# An antibody Fv against a Streptomyces barstar-domain protein

The target is a Streptomyces protein, or possibly one domain of it, related to barstar, the inhibitor of the ribonuclease barnase. The site is an acidic helical surface, flanked by loops and an exposed aromatic side chain. All structures and outcomes here are computed predictions, and none has been measured at the bench.

Target sequence: MTGFKSGLTWVRGDEIYSLASSVARQGYCVYSMTTAGGTGRAAFFNAVRAVLPLDPPVVGSQSLDALSDSLWGGIYSTDDQKLAIIWEDSLHFFEDSPEGFEDACSVLAEVAESLADETFTVGRPKQVRVFVSRE

Starting heavy and light variable domains: VH: EVQLVESGGGLVQPGGSLRLSCAASGFTLNKYRMHWVRQAPGKGLEWVASIRVSRGSTYYADSVKGRFTISADTSKNTAYLQMNSLRAEDTAVYYCARTNWFFSGGPFPNFAYWGQGTLVTVSS VL: DIQMTQSPSSLSASVGDRVTITCRASQSIGRYLAWYQQKPGKAPKLLIYSADKLQSGVPSRFSGSRSGTDFTLTISSLQPEDFATYYCQQLDFESRRMTFGQGTKVEIK

Modelled complex:
């Protein structure tokens, strides 16, 4: 029985690009995301919309509260018990927009932590790991 | 045990101000969303305002926007509704409520915990 | 704004009857609808969340269902303590605003 490893995991920027296959072999359903050189809130929302499960979808809103709720609902609706989110180019985002990076990480961390809670998931908690870099 | 206790209701003249309090116990306010819902005598429920305490995000019904301010004081574990420029149509029992969900917790409207309500009467 | 049309506004029923109350949303809201019961002089009580999930401590005679934008609360066999007013509630996901239906009063026949 492994302990819950939900939340942010900090990795080096030169290690994050090769992480997906290793994490998949550990039994995680892997979502690799990129902000594609963008560093604003819109770039983060686009990266999430492109690869992460959202329920309901976030169409026009730039609200972090809306994104947090949508991502939580989307992940909760999957059948997987172990999930990993790898933000491959997060170092670039951090270097250009550290406040925007903090906001993005707060969304990902809050979703991962709340999905690990037995009560909030009505007895169906999930292990969600988020891999990001700031060095 | 989760408890919410409203206070601060009373009789006030039109144009006046009143501040409602919602004292919370059994949980840490800063981890949740708090809401105010009102019910005019003989009428249905109307959502008034919400706050996500951790991020400071606030949301208001159009009927109160610009006149009411929702806030929280985490050191007192208390949420507030400051009501200014009160009108007769603001007369209602005001409830505070908390969702079941922690942090974002999902998009569910699920007010599992309610206070007893406090009556606000706006009358000349 | 999303409009919620709750019907009927009132109904009369006898103990043991099957009661059905509906809410229709003017646009898609997914499964994010709750049902509440309110007795006179009391705060509302959550019955159903996420359209069809029963809140802890609520009797199994209560159920919720969803078909597109139509949501239904069903009481399979009405009990004396079920005479109350029932409200649906939704979240407008984009604006973060919430609305309640106008209510359905269930009265003794």
């Amino acid at each position: 029985m492994t302990g819950f490893k939900s939340g942010l995991t900090w990795v080096r920027g030169d290690e994050i690009y090769s992480l997906a296959s290793s994490v998949a072999r550990q039994g995680y359903c892997v979502y690799s995301m990129t902000t594609a050189g963008g560093t604003g809130r819109a770039a983060f929302f686009n990266a999430v919309r492109a690869v992460l499960p959202l329920d309901p979808p976030v169409v026009g809103s730039q609200s972090l509260d809306a994104l947090s709720d949508s991502l939580w609902g989307g992940i909760y609706s999957t059948d997987d018990q172990k999930l990993a989110i790898i933000w491959e180019d997060s170092l670039h985002f951090f270097e250009d927009s550290p406040e925007g990076f903090e906001d993005a990480c707060s969304v990902l961390a809050e979703v991962a932590e709340s999905l690990a809670d037995e009560t909030f998931t009505v007895g169906r908690p999930k292990q969600v790991r988020v891999f990001v870099s700031r060095e | 045990e989760v408890q919410l206790v409203e206070s601060g209701g009373g009789l006030v003249q039109p144009g006046g101000s009143l501040r409602l309090s919602c004292a919370a116990s059994g949980f840490t306010l800063n981890k949740y969303r708090m809401h105010w819902v009102r019910q005019a005598p003989g009428k249905g429920l109307e959502w008034v305002a919400s706050i996500r305490v951790s991020r400071g995000s606030t949301y208001y019904a159009d009927s109160v926007k610009g006149r009411f301010t929702i806030s929280a004081d985490t050191s007192k574990n208390t949420a507030y509704l400051q009501m200014n420029s009160l009108r007769a149509e603001d007369t209602a029992v005001y409830y505070c409520a908390r969702t079941n969900w922690f942090f974002s917790g999902g998009p569910f409207p699920n007010f599992a915990y309610w206070g007893q309500g406090t009556l606000v009467t706006v009358s000349s | 704004d999303i409009q919620m049309t709750q019907s009927p506004s009132s109904l009369s029923a006898s103990v043991g009857d099957r009661v059905t109350i509906t809410c229709r949303a003017s646009q898609s809201i997914g499964r994010y609808l709750a049902w509440y019961q309110q007795k006179p002089g009391k705060a509302p009580k959550l019955l159903i969340y996420s359209a069809d999930k029963l809140q802890s401590g609520v009797p199994s005679r209560f159920s919720g269902s969803r078909s597109g934008t139509d949501f239904t609360l069903t009481i399979s066999s009405l009990q004396p303590e079920d005479f109350a007013t029932y409200y649906c509630q939704q979240l407008d996901f984009e604006s973060r605003r919430m609305t309640f239906g106008q209510g359905t009063k269930v009265e003794i026949k």

Numbering runs sequentially along each chain rather than following an antibody scheme.

In the starting model, heavy Arg52 and Arg55 form salt bridges with target Asp65 and Glu110, while heavy Arg33 and light Arg96 pair with target Asp69. Heavy-chain aromatics gather around target Phe120, and the light chain meets the target loop that runs from Asp55. Each variant is built on the current lead, initially this design, and compared with it.

## The heavy-chain loops near target Phe120 and Glu110

The heavy N100S variant is predicted to bind about as strongly as the current lead. Neither Asn nor Ser at this CDR-H3 position keeps a steady contact with the target, so shortening the polar side chain probably matters little. Asn100 stays.

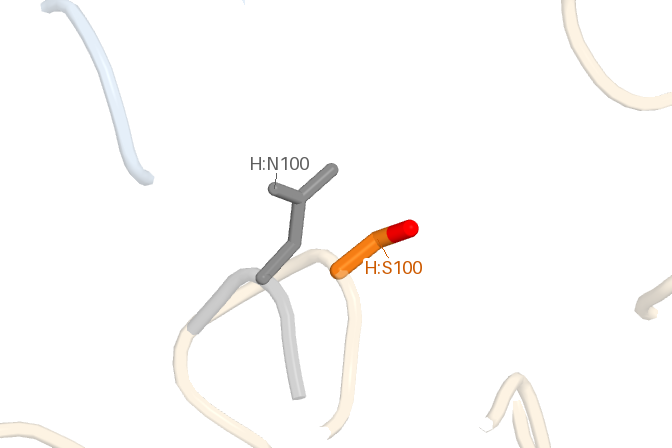
Heavy N100S, with the old side chain in gray and the new in orange; target residues, blue in these close-ups, are too distant to appear here. Each close-up shows one of several predicted models, with close polar atoms joined by dashes; the text counts only contacts that most of the models share.

For heavy W101F, the computed effect on binding is neutral. Trp and Phe both rest against target Phe120, suggesting that this CDR-H3 contact does not need the larger indole ring. The lead keeps Trp101.

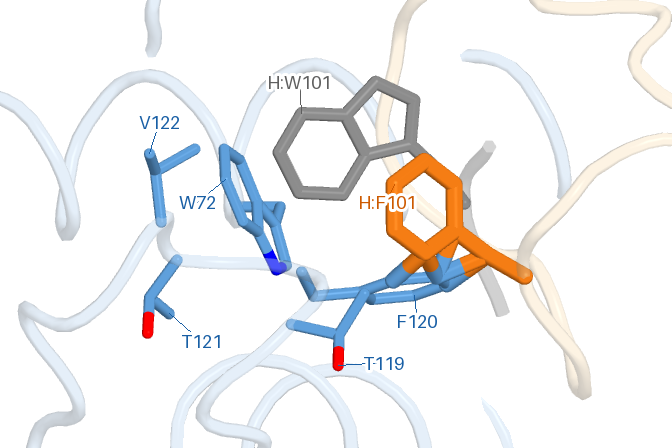
Heavy W101F beside target Trp72, Thr119, Phe120 and Val122.

Carrying heavy S54V, the modelled complex appears about as stable as that of the current lead. Ser54 in CDR-H2 only grazes target Glu110, as does Val. The hydroxyl seems to contribute little here, and the mutation is not adopted.

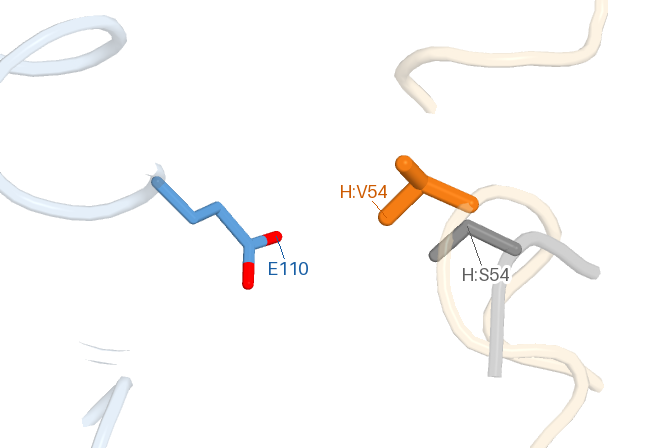
Heavy S54V next to target Glu110.

## The acidic helix and its neighboring loop

The variant combining heavy G106D and F108G with light Y49F and F93L is predicted to be a weaker binder. In CDR-L3, light Phe93 lies across target Pro56, Ala66, Asp69 and Ser70, whereas Leu reaches only Pro56 and Ala66. Heavy Asp106 brings a negative charge near target Asp69 and loses the glycine's slight contact with Trp72.

Heavy position 108 has no steady contact either way, and the light-chain framework mutation removes a marginal one with target Val122. Light Glu94 gains a backbone hydrogen bond to target Ser61. Reduced packing and charge repulsion are both plausible costs, but they cannot be separated, and the lead is unchanged.

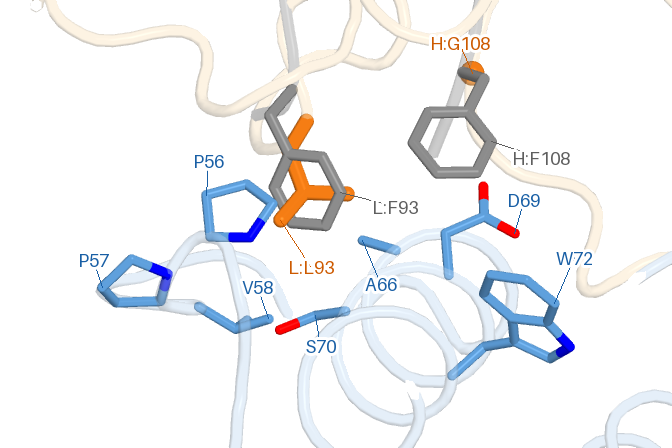
Light F93L and heavy F108G, with target Pro56, Ala66, Asp69, Ser70 and Trp72.

Heavy Y59F comes out as unfavorable in the prediction. Tyr59 in CDR-H2 hydrogen-bonds to target Asp65, while Phe can only lean against it. Heavy Phe102 picks up packing with target Thr119, apparently too little to compensate. Since the mutation removes just the hydroxyl, that hydrogen bond probably matters, and Tyr59 stays.

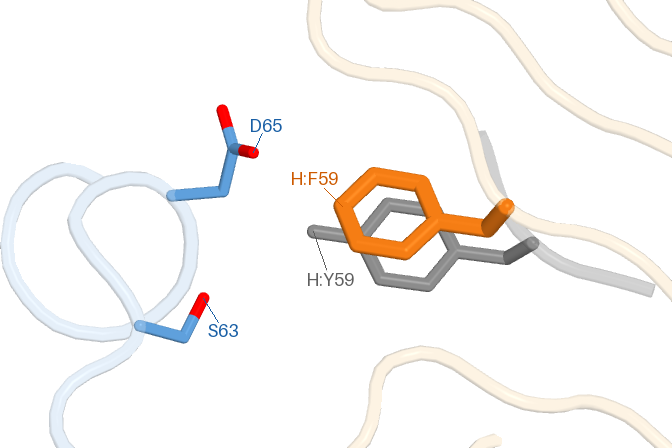
Heavy Y59F near target Ser63 and Asp65.

With heavy R55K and F102R plus light R31S and E94P, predicted affinity is far lower. The Fv cannot be placed reliably, so we know only what the old residues do in the lead. Heavy Arg55 lies against target Leu64 and bridges Asp65 and Glu110, and heavy Phe102 meets target Phe120. Light Arg31 pairs with target Asp55, and light Glu94 hydrogen-bonds to the target backbone at Val59 and Ser61. Any of these could account for the drop, and the set is discarded.

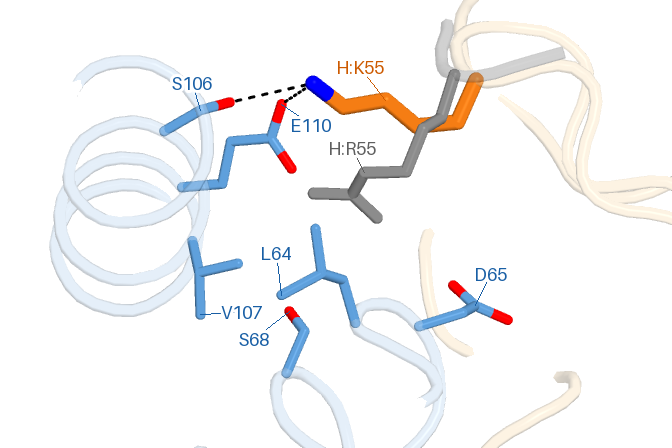
Heavy R55K among target Leu64, Asp65, Ser68 and Glu110.

The light E94R variant is predicted to bind far less strongly than the current lead. This one CDR-L3 mutation is enough to leave the binding mode uncertain. The Glu carboxylate can accept hydrogen bonds from the backbone amides of target Val59 and Ser61, whereas the longer Arg side chain is a donor. Local complementarity seems to outweigh the appeal of positive charge against an acidic target, and Glu94 is retained.

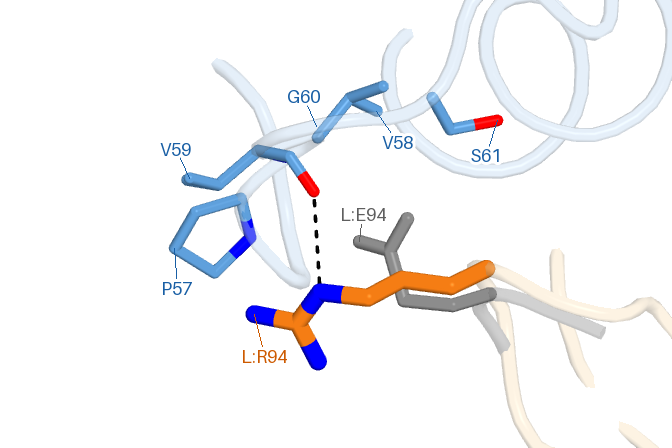
Light E94R beside the target loop from Pro57 to Ser61.

For heavy G106I, the predicted effect is neutral. Gly106 in CDR-H3 brushes target Asp69 and Trp72, and Ile brushes Trp72 and Gly73. Elsewhere, light Glu94 gains a backbone hydrogen bond to target Ser61, and light Arg31 loses its salt bridge with target Asp55. The larger side chain seems to fit without finding useful packing, so Gly106 remains.

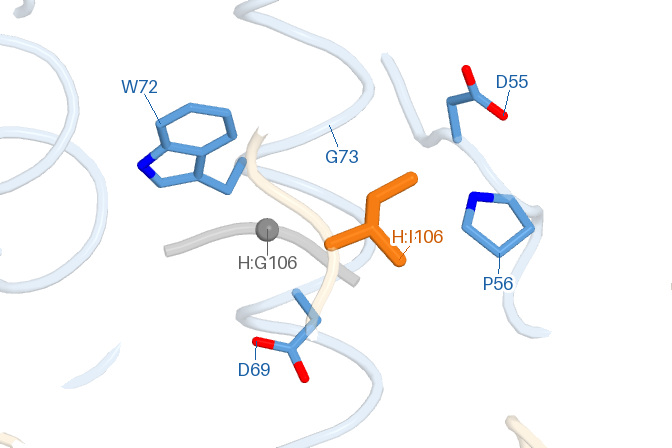
Heavy G106I near target Asp69, Trp72 and Gly73.

Carrying heavy S57R and F102Q with light F93Y and E94N, the modelled complex appears far less stable. No dependable arrangement emerges to show the new contacts. The mutations replace heavy Ser57, which hydrogen-bonds to target Asp65, alter the aromatic residues facing target Phe120 and Pro56, and put a shorter, neutral amide in place of light Glu94. Losing that carboxylate is a reasonable suspect, though it is not isolated here. None is carried forward.

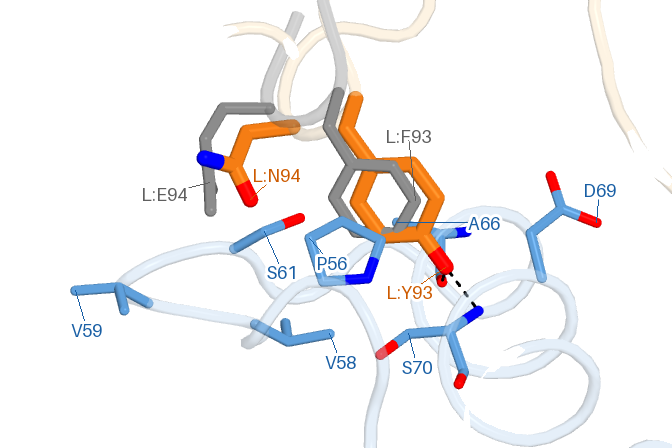
Light F93Y and E94N, with target Pro56, Val59, Ser61, Ala66 and Asp69.

## CDR-H2 and target Asp65

The heavy R52F variant is predicted to bind as well as the current lead. Arg52 forms salt bridges with target Asp65 and Glu110, while Phe simply lies against Asp65. The contacts do not fully explain this tolerance, although heavy Arg55 may cover both acids adequately. The lead keeps Arg52.

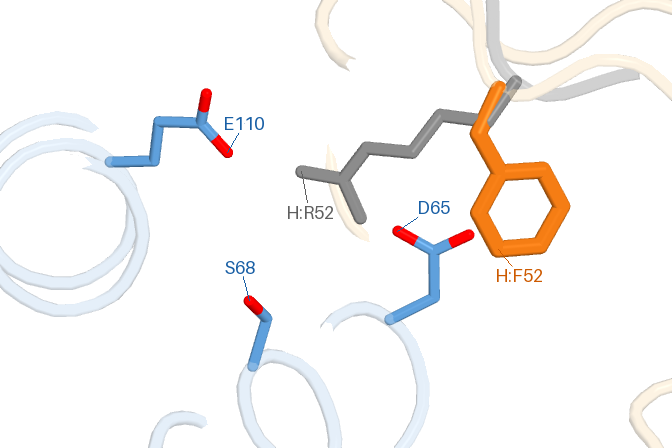
Heavy R52F facing target Asp65, Ser68 and Glu110.

Heavy S54T and R55K together with light R31T and Y32Q are strongly unfavorable in the prediction, and the Fv has no well-defined position. Heavy Ser54 is only a marginal neighbor of target Glu110, but the other mutations disturb firmer contacts. Lys keeps the charge of heavy Arg55 without the broad guanidinium that spans two acids. In CDR-L1, the mutations remove the Arg31 that pairs with target Asp55 and the Tyr32 that covers Pro56 and hydrogen-bonds to the Asp55 backbone. No single cause can be assigned, and the lead stands.

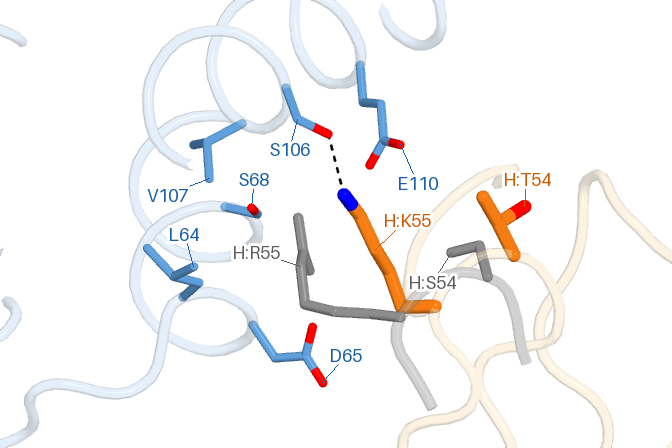
Heavy R55K and S54T near target Leu64, Asp65 and Glu110.

With heavy R55G, predicted affinity is lower. Gly makes no steady contact, giving up both the packing against target Leu64 and the salt bridges with Asp65 and Glu110. Heavy Ser57 also loses its hydrogen bond to Asp65, although light Arg96 now packs against that residue. Arg55 therefore seems harder to spare than Arg52, with the caveat that Gly is a more drastic replacement than Phe. Arg55 stays.

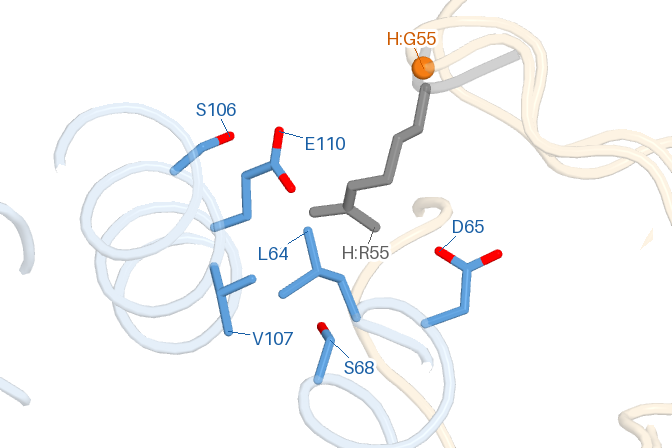
Heavy R55G opposite target Leu64, Asp65 and Glu110.

## CDR-H3 and the flanks of the site

The heavy W101P variant is predicted to bind more strongly than the current lead. Trp contacts target Phe120, whereas Pro nestles against both Thr119 and Phe120. Given that Phe here is neutral, the gain may come from proline's compact ring or its restraint of the loop backbone. It comes despite the loss of the salt bridge between light Arg31 and target Asp55. This variant becomes the current lead.

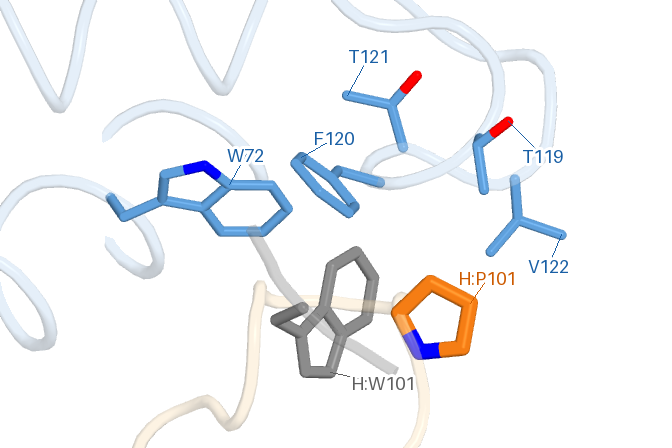
Heavy W101P beside target Thr119, Phe120 and Val122.

Heavy R33Y, P107R and F108Y with light R97L have a favorable computed effect on binding. Heavy Pro107 only rests against target Asp69. Arg107 keeps that contact, extends to Gly73, and engages Asp55 through both a salt bridge and a backbone hydrogen bond, supplying a partner for the acid that light Arg31 has released.

In CDR-H1, Tyr33 replaces a salt bridge to target Asp69 with a hydrogen bond. Heavy Tyr108 gains a glancing contact with target Asp55, light position 97 has no steady contact before or after, and heavy Arg55 loses a hydrogen bond to target Ser106. Arg107 is an attractive explanation, but the gain belongs to the set, which is carried forward whole.

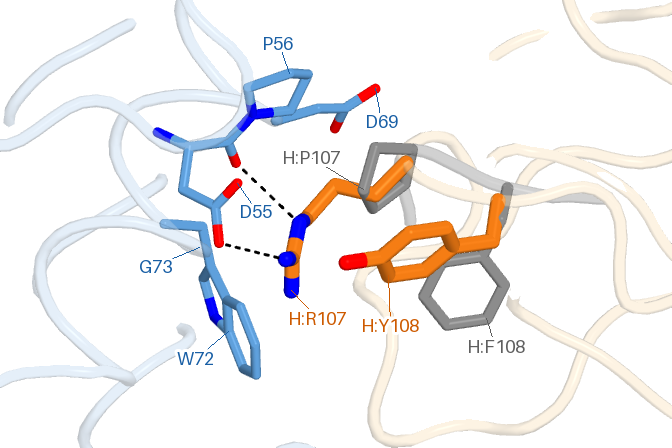
Heavy P107R and F108Y near target Asp55, Pro56, Asp69 and Gly73.

## The interface as a whole

The best design carries heavy R33Y, W101P, P107R and F108Y and light R97L. Its interface is modelled confidently, and its predicted binding is far better than that of the starting design.

Final sequences: VH: EVQLVESGGGLVQPGGSLRLSCAASGFTLNKYYMHWVRQAPGKGLEWVASIRVSRGSTYYADSVKGRFTISADTSKNTAYLQMNSLRAEDTAVYYCARTNPFFSGGRYPNFAYWGQGTLVTVSS VL: DIQMTQSPSSLSASVGDRVTITCRASQSIGRYLAWYQQKPGKAPKLLIYSADKLQSGVPSRFSGSRSGTDFTLTISSLQPEDFATYYCQQLDFESRLMTFGQGTKVEIK

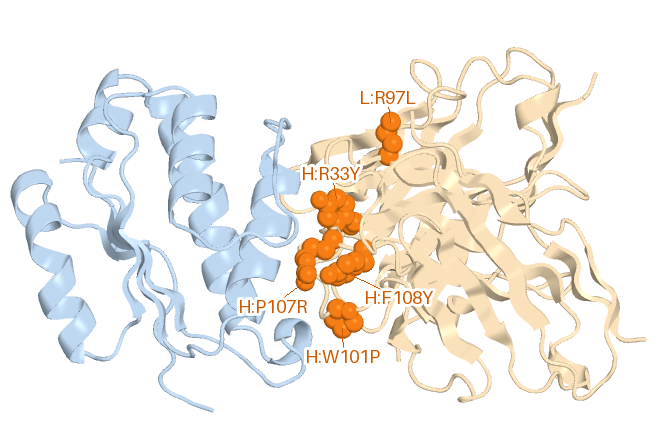
The final complex, with the target in pale blue, the Fv in pale orange and the side chains that differ from the start as orange spheres.

The predictions favor cations and hydrogen-bond donors around the target's acids. Heavy Arg55 and the hydroxyl of heavy Tyr59, both at target Asp65, have direct support from single mutations, while heavy position 52 also accepts Phe. In the best design, heavy Tyr33 and light Arg96 meet target Asp69, and heavy Arg107 meets Asp55, though none is tested alone.

On the flanks, the models prefer Pro to an aromatic at heavy 101, against target Thr119 and Phe120. They favor keeping the acceptor light Glu94 against the target backbone around Val59 and, less certainly, the broad ring of light Phe93 over target Pro56 and Ala66. They argue against Arg at light 94, removing the heavy Arg55 side chain or Tyr59 hydroxyl, and replacing several established contacts at once.